Minibinder design against a Rap1a/Tai family immunity protein

The target is a Rap1a/Tai family immunity protein from Gammaproteobacteria: MSRVPMMLLIGMMVPLNTIAAGSAETLLSHCKGVRDSSYCSGYIAGFYDGRTTNDYGKKELMSCPPTKPNGMDLAISYTQMKQVFIKWAEAHPENLHWADWQAVRQAFAEAWPCP

The starting minibinder is: SDEVEAQIRRGLEIMREYPPERERQMIEALPGEDDPEEAQRRFARGFYQGYMPALDPVLAARHQ

The predicted pose of the binder on its target:
């Protein structure tokens, strides 16, 4: 008995649930805007958590934001991380065409290099 | 739009799998807004958008 109807298979060929990466310029505008500031805070929090999940089996940590003495919990706020990205993006207009995630990764790597 | 609603839903799903302490930290990161439900929805959308490429940059490039 087929568990996958023909209409479902056609729908699965289209990656409609994917979102094209935005630019660093667009993310910067969200972070500095009033109504989209919550989107920016979410982006920063999600990026940090995604990199933490990914890094468990890897040796390629790109950044090492400060942690509390227990070595596990952040010592800084997502608001501070957001300001680090804003300052980096404003200082690097030549990179504003980069994908937003590449810019955040680079901003964090420059602010908090790993030992 | 349907795409934006999907992003919000996926962000909320990932955030719900986190321990309650982490959820509180995320809520505390929200700006002071008059409509906290809409602020949470914007946060959740952003969360998904940042989480996915950080998790797998190769996969994120493929989803552009």
């Amino acid at each position: 008995m087929s568990r996958v109807p023909m209409m479902l298979l056609i729908g699965m060929m289209v990656p409609l649930n994917t979102i094209a990466a935005g630019s660093a310029e667009t993310l910067l505008s969200h972070c500095k805007g009033v109504r989209d500031s919550s989107y920016c805070s979410g982006y920063i929090a999600g990026f940090y958590d995604g990199r933490t999940t990914n890094d468990y089996g890897k040796k390629e940590l790109m950044s090492c934001p400060p942690t509390k003495p227990n070595g596990m919990d952040l010592a800084i706020s997502y608001t501070q991380m957001k300001q680090v990205f804003i300052k980096w993006a404003e200082a690097h207009p030549e990179n504003l065409h980069w994908a937003d995630w590449q810019a955040v990764r680079q901003a964090f790597a420059e602010a908090w290099p790993c030992p | 739009s349907d795409e934006v609603e999907a992003q919000i839903r996926r962000g909320l799903e990932i955030m719900r799998e986190y321990p309650p302490e982490r959820e509180r930290q995320m809520i505390e990161a929200l700006p002071g807004e008059d409509d906290p439900e809409e602020a949470q929805r914007r946060f959740a959308r952003g969360f998904y958008q940042g989480y996915m490429p950080a998790l797998d940059p190769v996969l994120a490039a493929r989803h552009q």

Every structure and every effect on binding described here is computed, not measured.

Round 1 makes A29L in the binder's second helix, and the variant is predicted to bind about as well as the starting design. Ala29 only grazes the target's Ser41 and Tyr78, while leucine reaches far enough to lie against Tyr78. The extra hydrophobic contact evidently counts for little, and the starting design remains the incumbent.

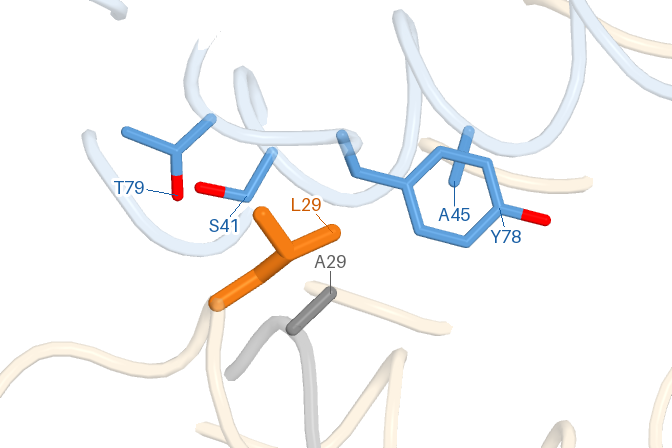
A29L near the target's Ser41 and Tyr78, with the old side chain gray, the new one orange and target residues blue. The close-ups each come from a single predicted structure, whose polar contacts are dashed; a bond that most other predictions lack is treated as absent in the text.

Round 2 pairs E33V with A39N, for a predicted loss in affinity. Glu33, in a binder loop, hydrogen-bonds to the target's Ser38, which a valine side chain cannot do. Asn39, in the third helix, finds the backbone of the target's Gly42, but the binder now docks differently. Either mutation could be responsible, and neither is kept.

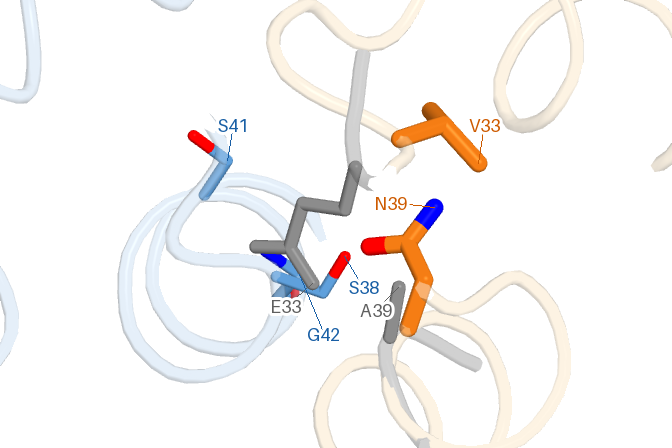
E33V and A39N near the target's Ser38 and Gly42, with the old binder laid onto the new pose.

Round 3 introduces Y51F, a neutral change for predicted binding. Both rings cover the target's Gly46, Asp49 and Gly50, so the hydroxyl seems dispensable at this third-helix position. The incumbent keeps its tyrosine.

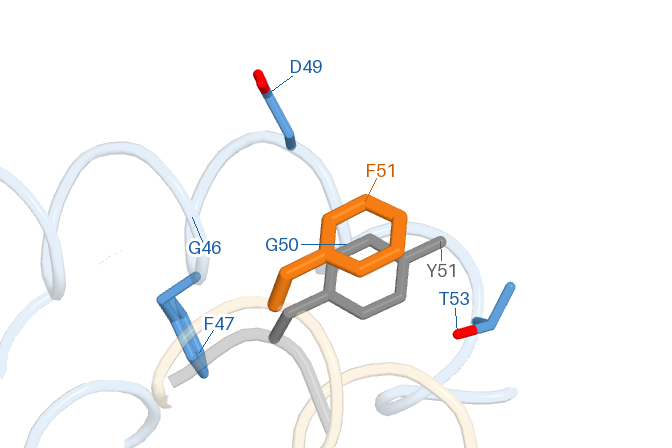
Y51F beside the target's Gly46, Asp49 and Gly50.

With A39H in round 4, affinity is expected to stay put. Histidine turns a glancing contact with the target's Ser38 into packing and a hydrogen bond. Elsewhere the binder's Tyr18 loses its hydrogen bond to the target's Asp49, which may offset the gain. Ala39 stays.

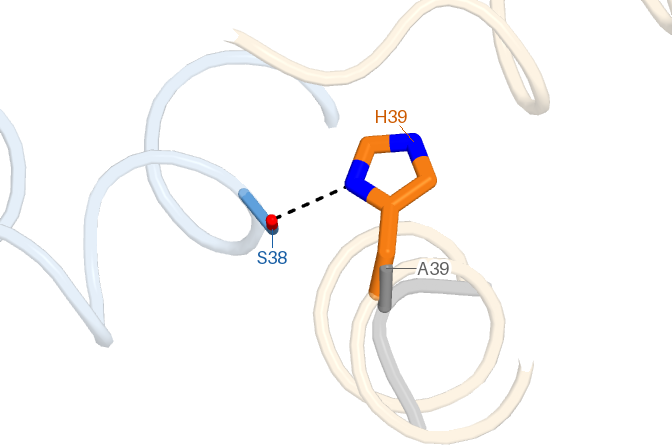
A39H beside the target's Ser38.

Round 5 incorporates L55E, which is predicted to reduce affinity. Leu55, in the third helix, rests on the target's loop residues Thr53 and Asn54. The glutamate ends up in a different binding pose, only brushing the target's Trp101, Gln102 and Arg105. A charged group is presumably a poor substitute for that nonpolar cover, and leucine is retained.

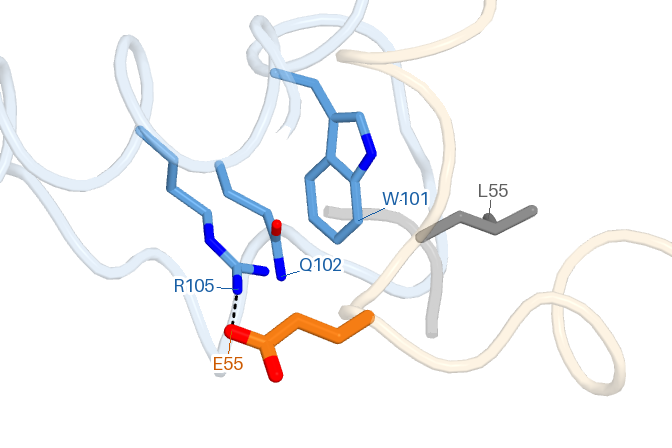
L55E near the target's Trp101, Gln102 and Arg105, with the old binder laid onto the new pose.

Round 6 tries G50I, and the modelled interface binds far worse. The binder's Gly50 sits in the third helix, making only faint contact with the target's Tyr43, Gly46 and Phe47. With isoleucine there, the binder cannot be placed reliably at all. The helices probably approach too closely here to admit a branched side chain, and the mutation is dropped.

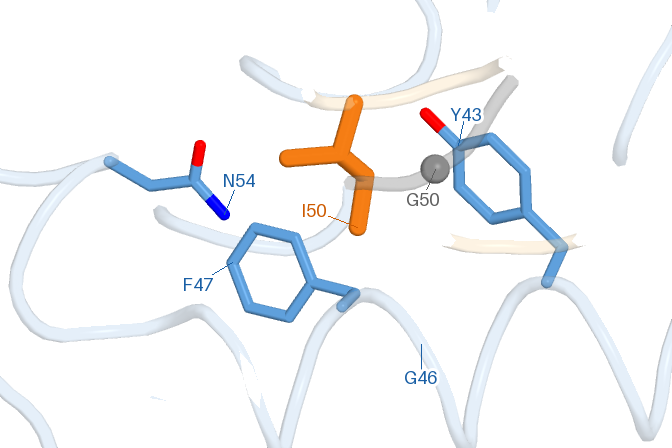
G50I with the target's Tyr43, Gly46 and Phe47.

Round 7 tests G50K, giving a large predicted loss in affinity. Lysine is flexible and charged, yet it too leaves the binding pose uncertain. Since two such different side chains fail alike, lack of room is the likeliest explanation. Glycine stays.

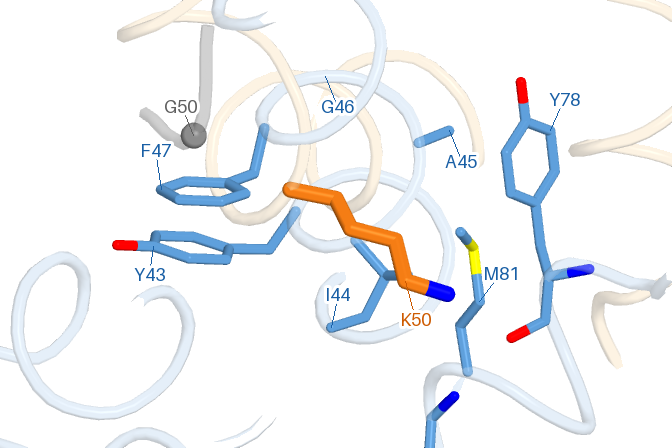
G50K laid onto the earlier design's pose, near the target's Tyr43, Gly46 and Phe47.

In round 8, P53R is an improvement for predicted binding. Pro53 touches the target's Trp101. Arginine keeps that contact, adds the target's Ala21 and hydrogen-bonds to the backbone of its Ile19. The binder's Gln49 also gains a hydrogen bond to the target's Tyr39. Proline lacks the backbone NH that a helix needs, so removing it from the third helix may matter as much as the new contacts. This variant becomes the incumbent.

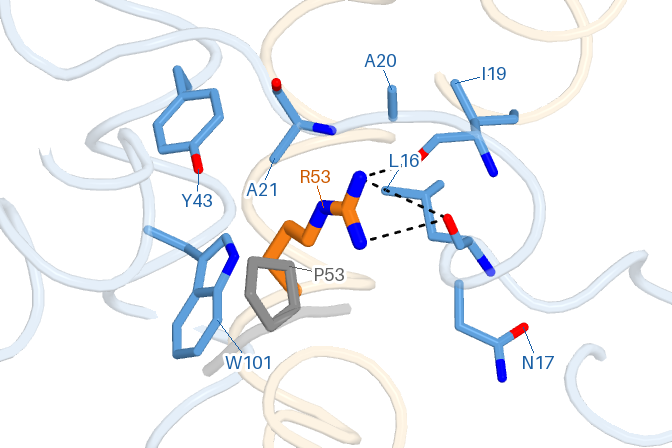
P53R among the target's Ile19, Ala21 and Trp101.

With R53Y in round 9, affinity will probably stay where it is. The pose shifts, but tyrosine reproduces arginine's hydrogen bond to the target's Ile19 backbone and its contacts with Ala21 and Trp101. A positive charge is apparently not required. Arg53 remains.

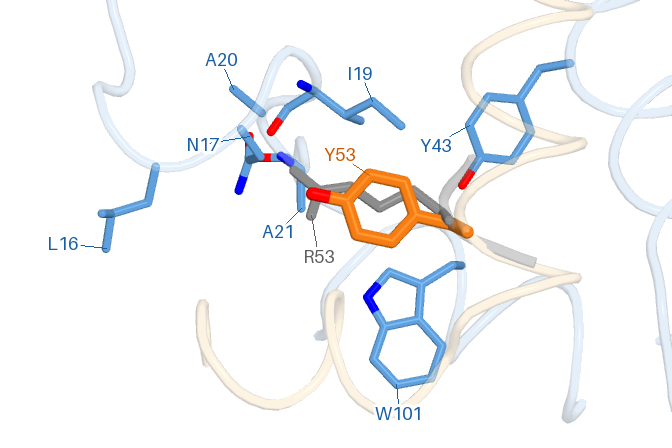
R53Y among the target's Ile19, Ala21 and Trp101.

Round 10 combines I14L with R53F, and is not predicted to alter affinity. Position 14, in the binder's first helix, has no lasting target contact with either side chain. Phe53 gives up the hydrogen bond and spreads over the target's Ile19, Ala20, Ala21, Tyr43 and Trp101. The incumbent is unchanged.

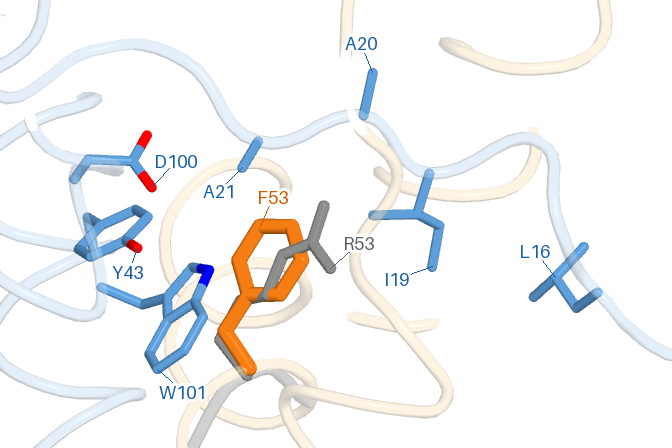
R53F, from the double mutant, among the target's Ile19, Ala21, Tyr43 and Trp101.

Round 11 takes R53F alone, and the modelled interface again binds no differently. The ring meets the same target residues as before, suggesting that nonpolar contact can stand in for arginine's hydrogen bond and that I14L was masking nothing. Arginine is kept.

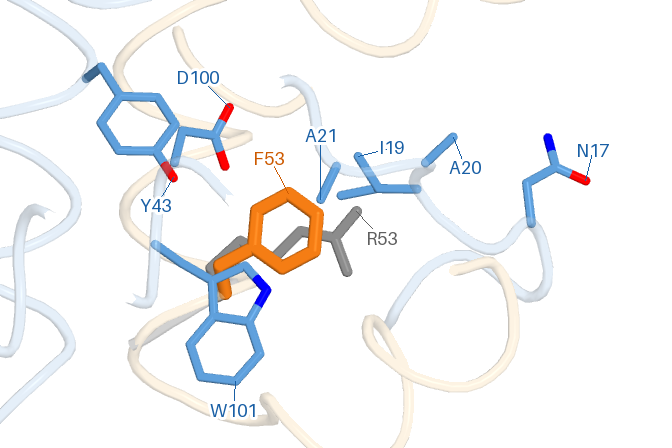
R53F among the target's Ile19, Ala20, Ala21, Tyr43 and Trp101.

Round 12 brings P31A and P57L together, for a predicted gain in affinity. In the binder's loop, Ala31 gives up proline's contacts with the target's Ser37 and Ser38. In the third helix, Pro57 touches only the target's Tyr56, whereas leucine reaches Phe47 and Trp101 as well. The pose shifts, bringing the binder's Gln25 against the target's Ser77 and Tyr78. Fitting leucine into an aromatic cluster while removing another helical proline is a plausible reason for the gain, but neither mutation is tested alone. Both enter the incumbent.

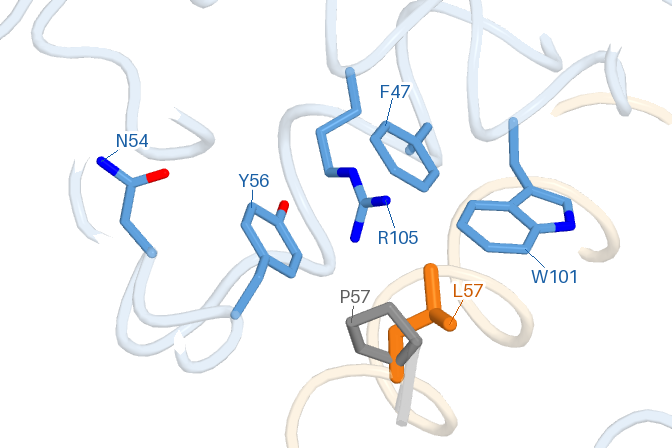
P57L among the target's Phe47, Tyr56 and Trp101.

In round 13, R22K with Y51Q is a setback for predicted binding. Lys22, in the second helix, preserves arginine's salt bridge to the target's Asp49 but loses its contact with Leu74. Gln51 keeps only the target's Gly46, losing the backbone hydrogen bond to it and the cover over Asp49 and Gly50. Both mutations thin the interface, so the blame cannot be divided. Neither is carried forward.

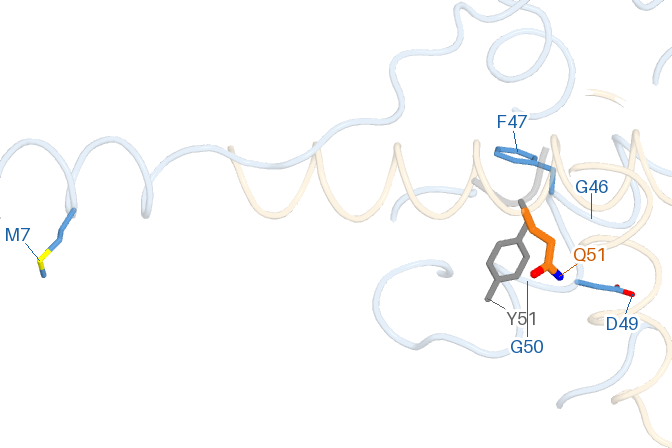
Y51Q beside the target's Gly46, Asp49 and Gly50.

With E13V in round 14, affinity is expected to decrease. Neither side chain at this first-helix position holds a contact with the target, and the binder's Glu21 even gains a salt bridge to the target's Lys68. The contacts do not explain the loss, though valine is a poorer helix former. Glu13 stays.

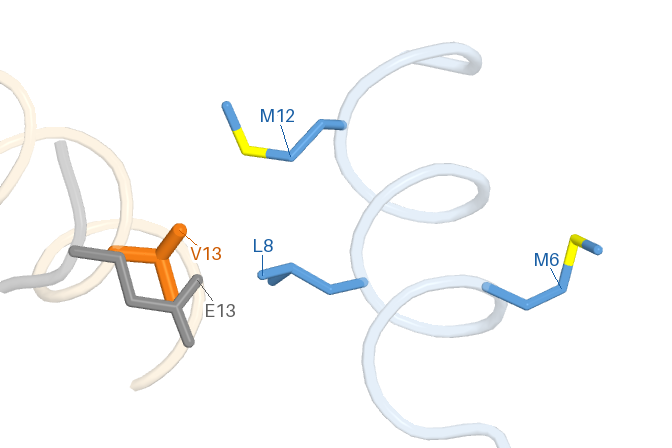
E13V with the target's Met6, Leu8 and Met12.

Round 15 incorporates Q25N, which should leave predicted affinity about the same. The shorter amide, in the second helix, still lies against the target's Ser77 and Tyr78 and hydrogen-bonds to the Tyr78 backbone. It loses the bond to the target's Ile76 backbone at no evident cost. The incumbent keeps glutamine.

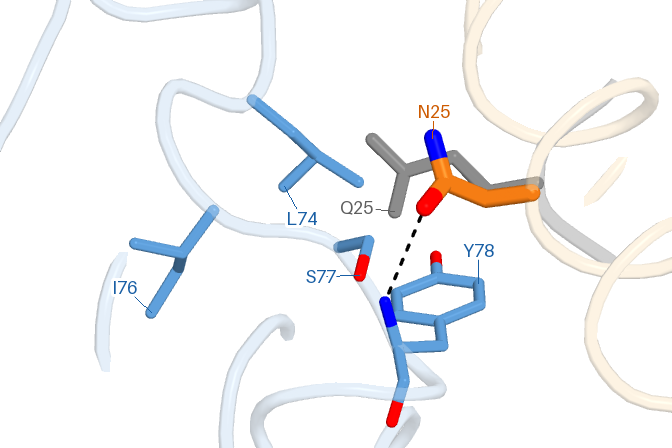
Q25N beside the target's Ile76, Ser77 and Tyr78.

Round 16 makes Q7K and F43Q, and the variant is predicted to bind far worse. Gln7, in the first helix, only skims the target's Ile19, and lysine makes no lasting contact. Phe43, in the third helix, lies across the target's Ser41, Gly42 and Tyr78, whereas glutamine hydrogen-bonds to Ser38 in a different pose. Losing the ring is the more likely cause, though this pairing cannot prove it. Both are discarded.

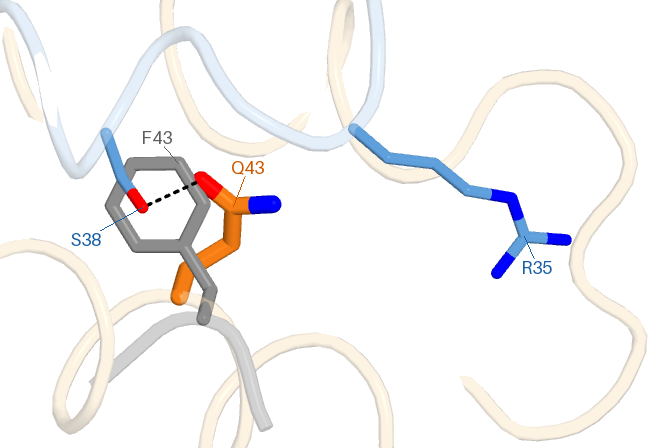
F43Q near the target's Arg35 and Ser38, with the old binder laid onto the new pose.

Round 17 tests R53K, giving a predicted gain in affinity. Lysine lets go of the target's Ile19 and Ala21 but stays against Phe47 and Trp101, aromatic partners that suit its long aliphatic stem. Elsewhere the binder's Tyr18 regains its hydrogen bond to the target's Asp49, and the binder's Arg22 bonds to the target's Tyr78 and Ile76 backbone. The benefit may therefore come from better seating of the whole binder. This variant becomes the incumbent.

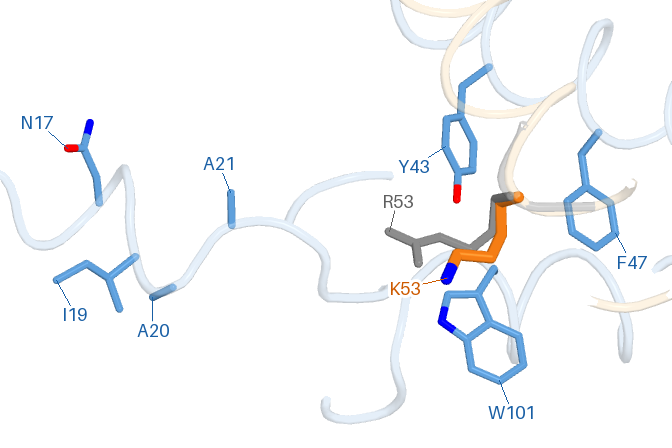
R53K among the target's Ile19, Ala21, Phe47 and Trp101.

In round 18, the binder mutation F47W is a setback for predicted binding. Tryptophan keeps phenylalanine's contacts with the target's Gly42, Ala45, Gly46 and Asp49, and adds a hydrogen bond to Asp49. However, the binder's Glu21, Arg22 and Gln25 lose contacts with the target's loop at Leu74 and Ile76. The larger ring on the third helix may be nudging the second helix away, and phenylalanine is retained.

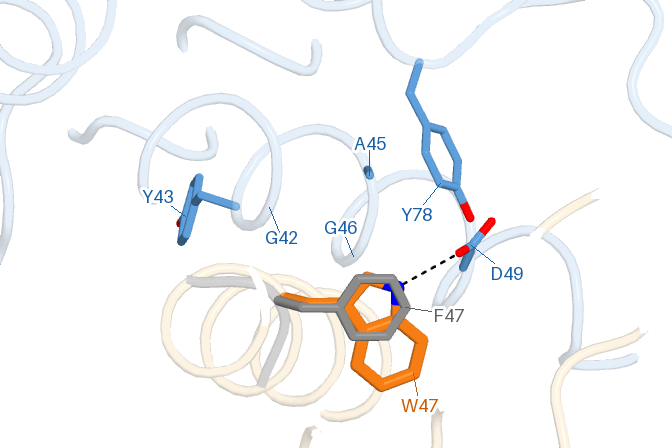
F47W beside the target's Gly42, Ala45, Gly46 and Asp49.

The best design overall is the round 17 incumbent, carrying P31A, P53K and P57L. It is predicted to bind far better than the start, with a confidently modelled interface.

Its sequence is: SDEVEAQIRRGLEIMREYPPERERQMIEALAGEDDPEEAQRRFARGFYQGYMKALDLVLAARHQ

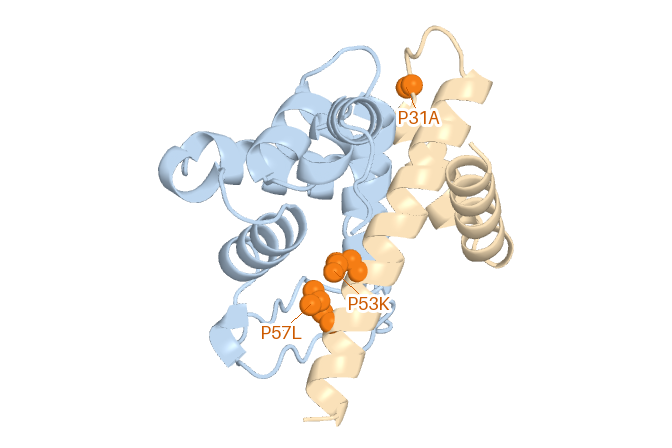
The final complex, with the target pale blue, the binder pale orange and the side chains that differ from the start as orange spheres.

Against this target, the predictions favor a binder helix laid closely along the target helix that carries Gly42, Gly46 and Gly50. Those glycines leave a shallow surface, covered by the binder's Phe43, Phe47 and Tyr51. Phenylalanine is preferred to tryptophan at binder position 47, either tyrosine or phenylalanine serves at 51, and glycine is the only residue seen to work at 50. The target's aromatic cluster of Phe47, Tyr56 and Trp101 is best met by the binder's Lys53 and Leu57, with arginine or an aromatic ring at 53 also preferable to proline.

Around that core, the favored design holds the target's Asp49 with the binder's Tyr18 and Arg22, offers an amide at 25 to the target's backbone near Leu74 to Tyr78, and hydrogen-bonds to the target's Ser38 through Glu33. The predictions argue against bulk at binder position 50, glutamate at 55, valine at 13 and, less certainly because they come paired with other mutations, glutamine in place of the rings at 43 and 51. An added local contact is no guarantee of better predicted binding, and is worth judging by what happens across the rest of the interface.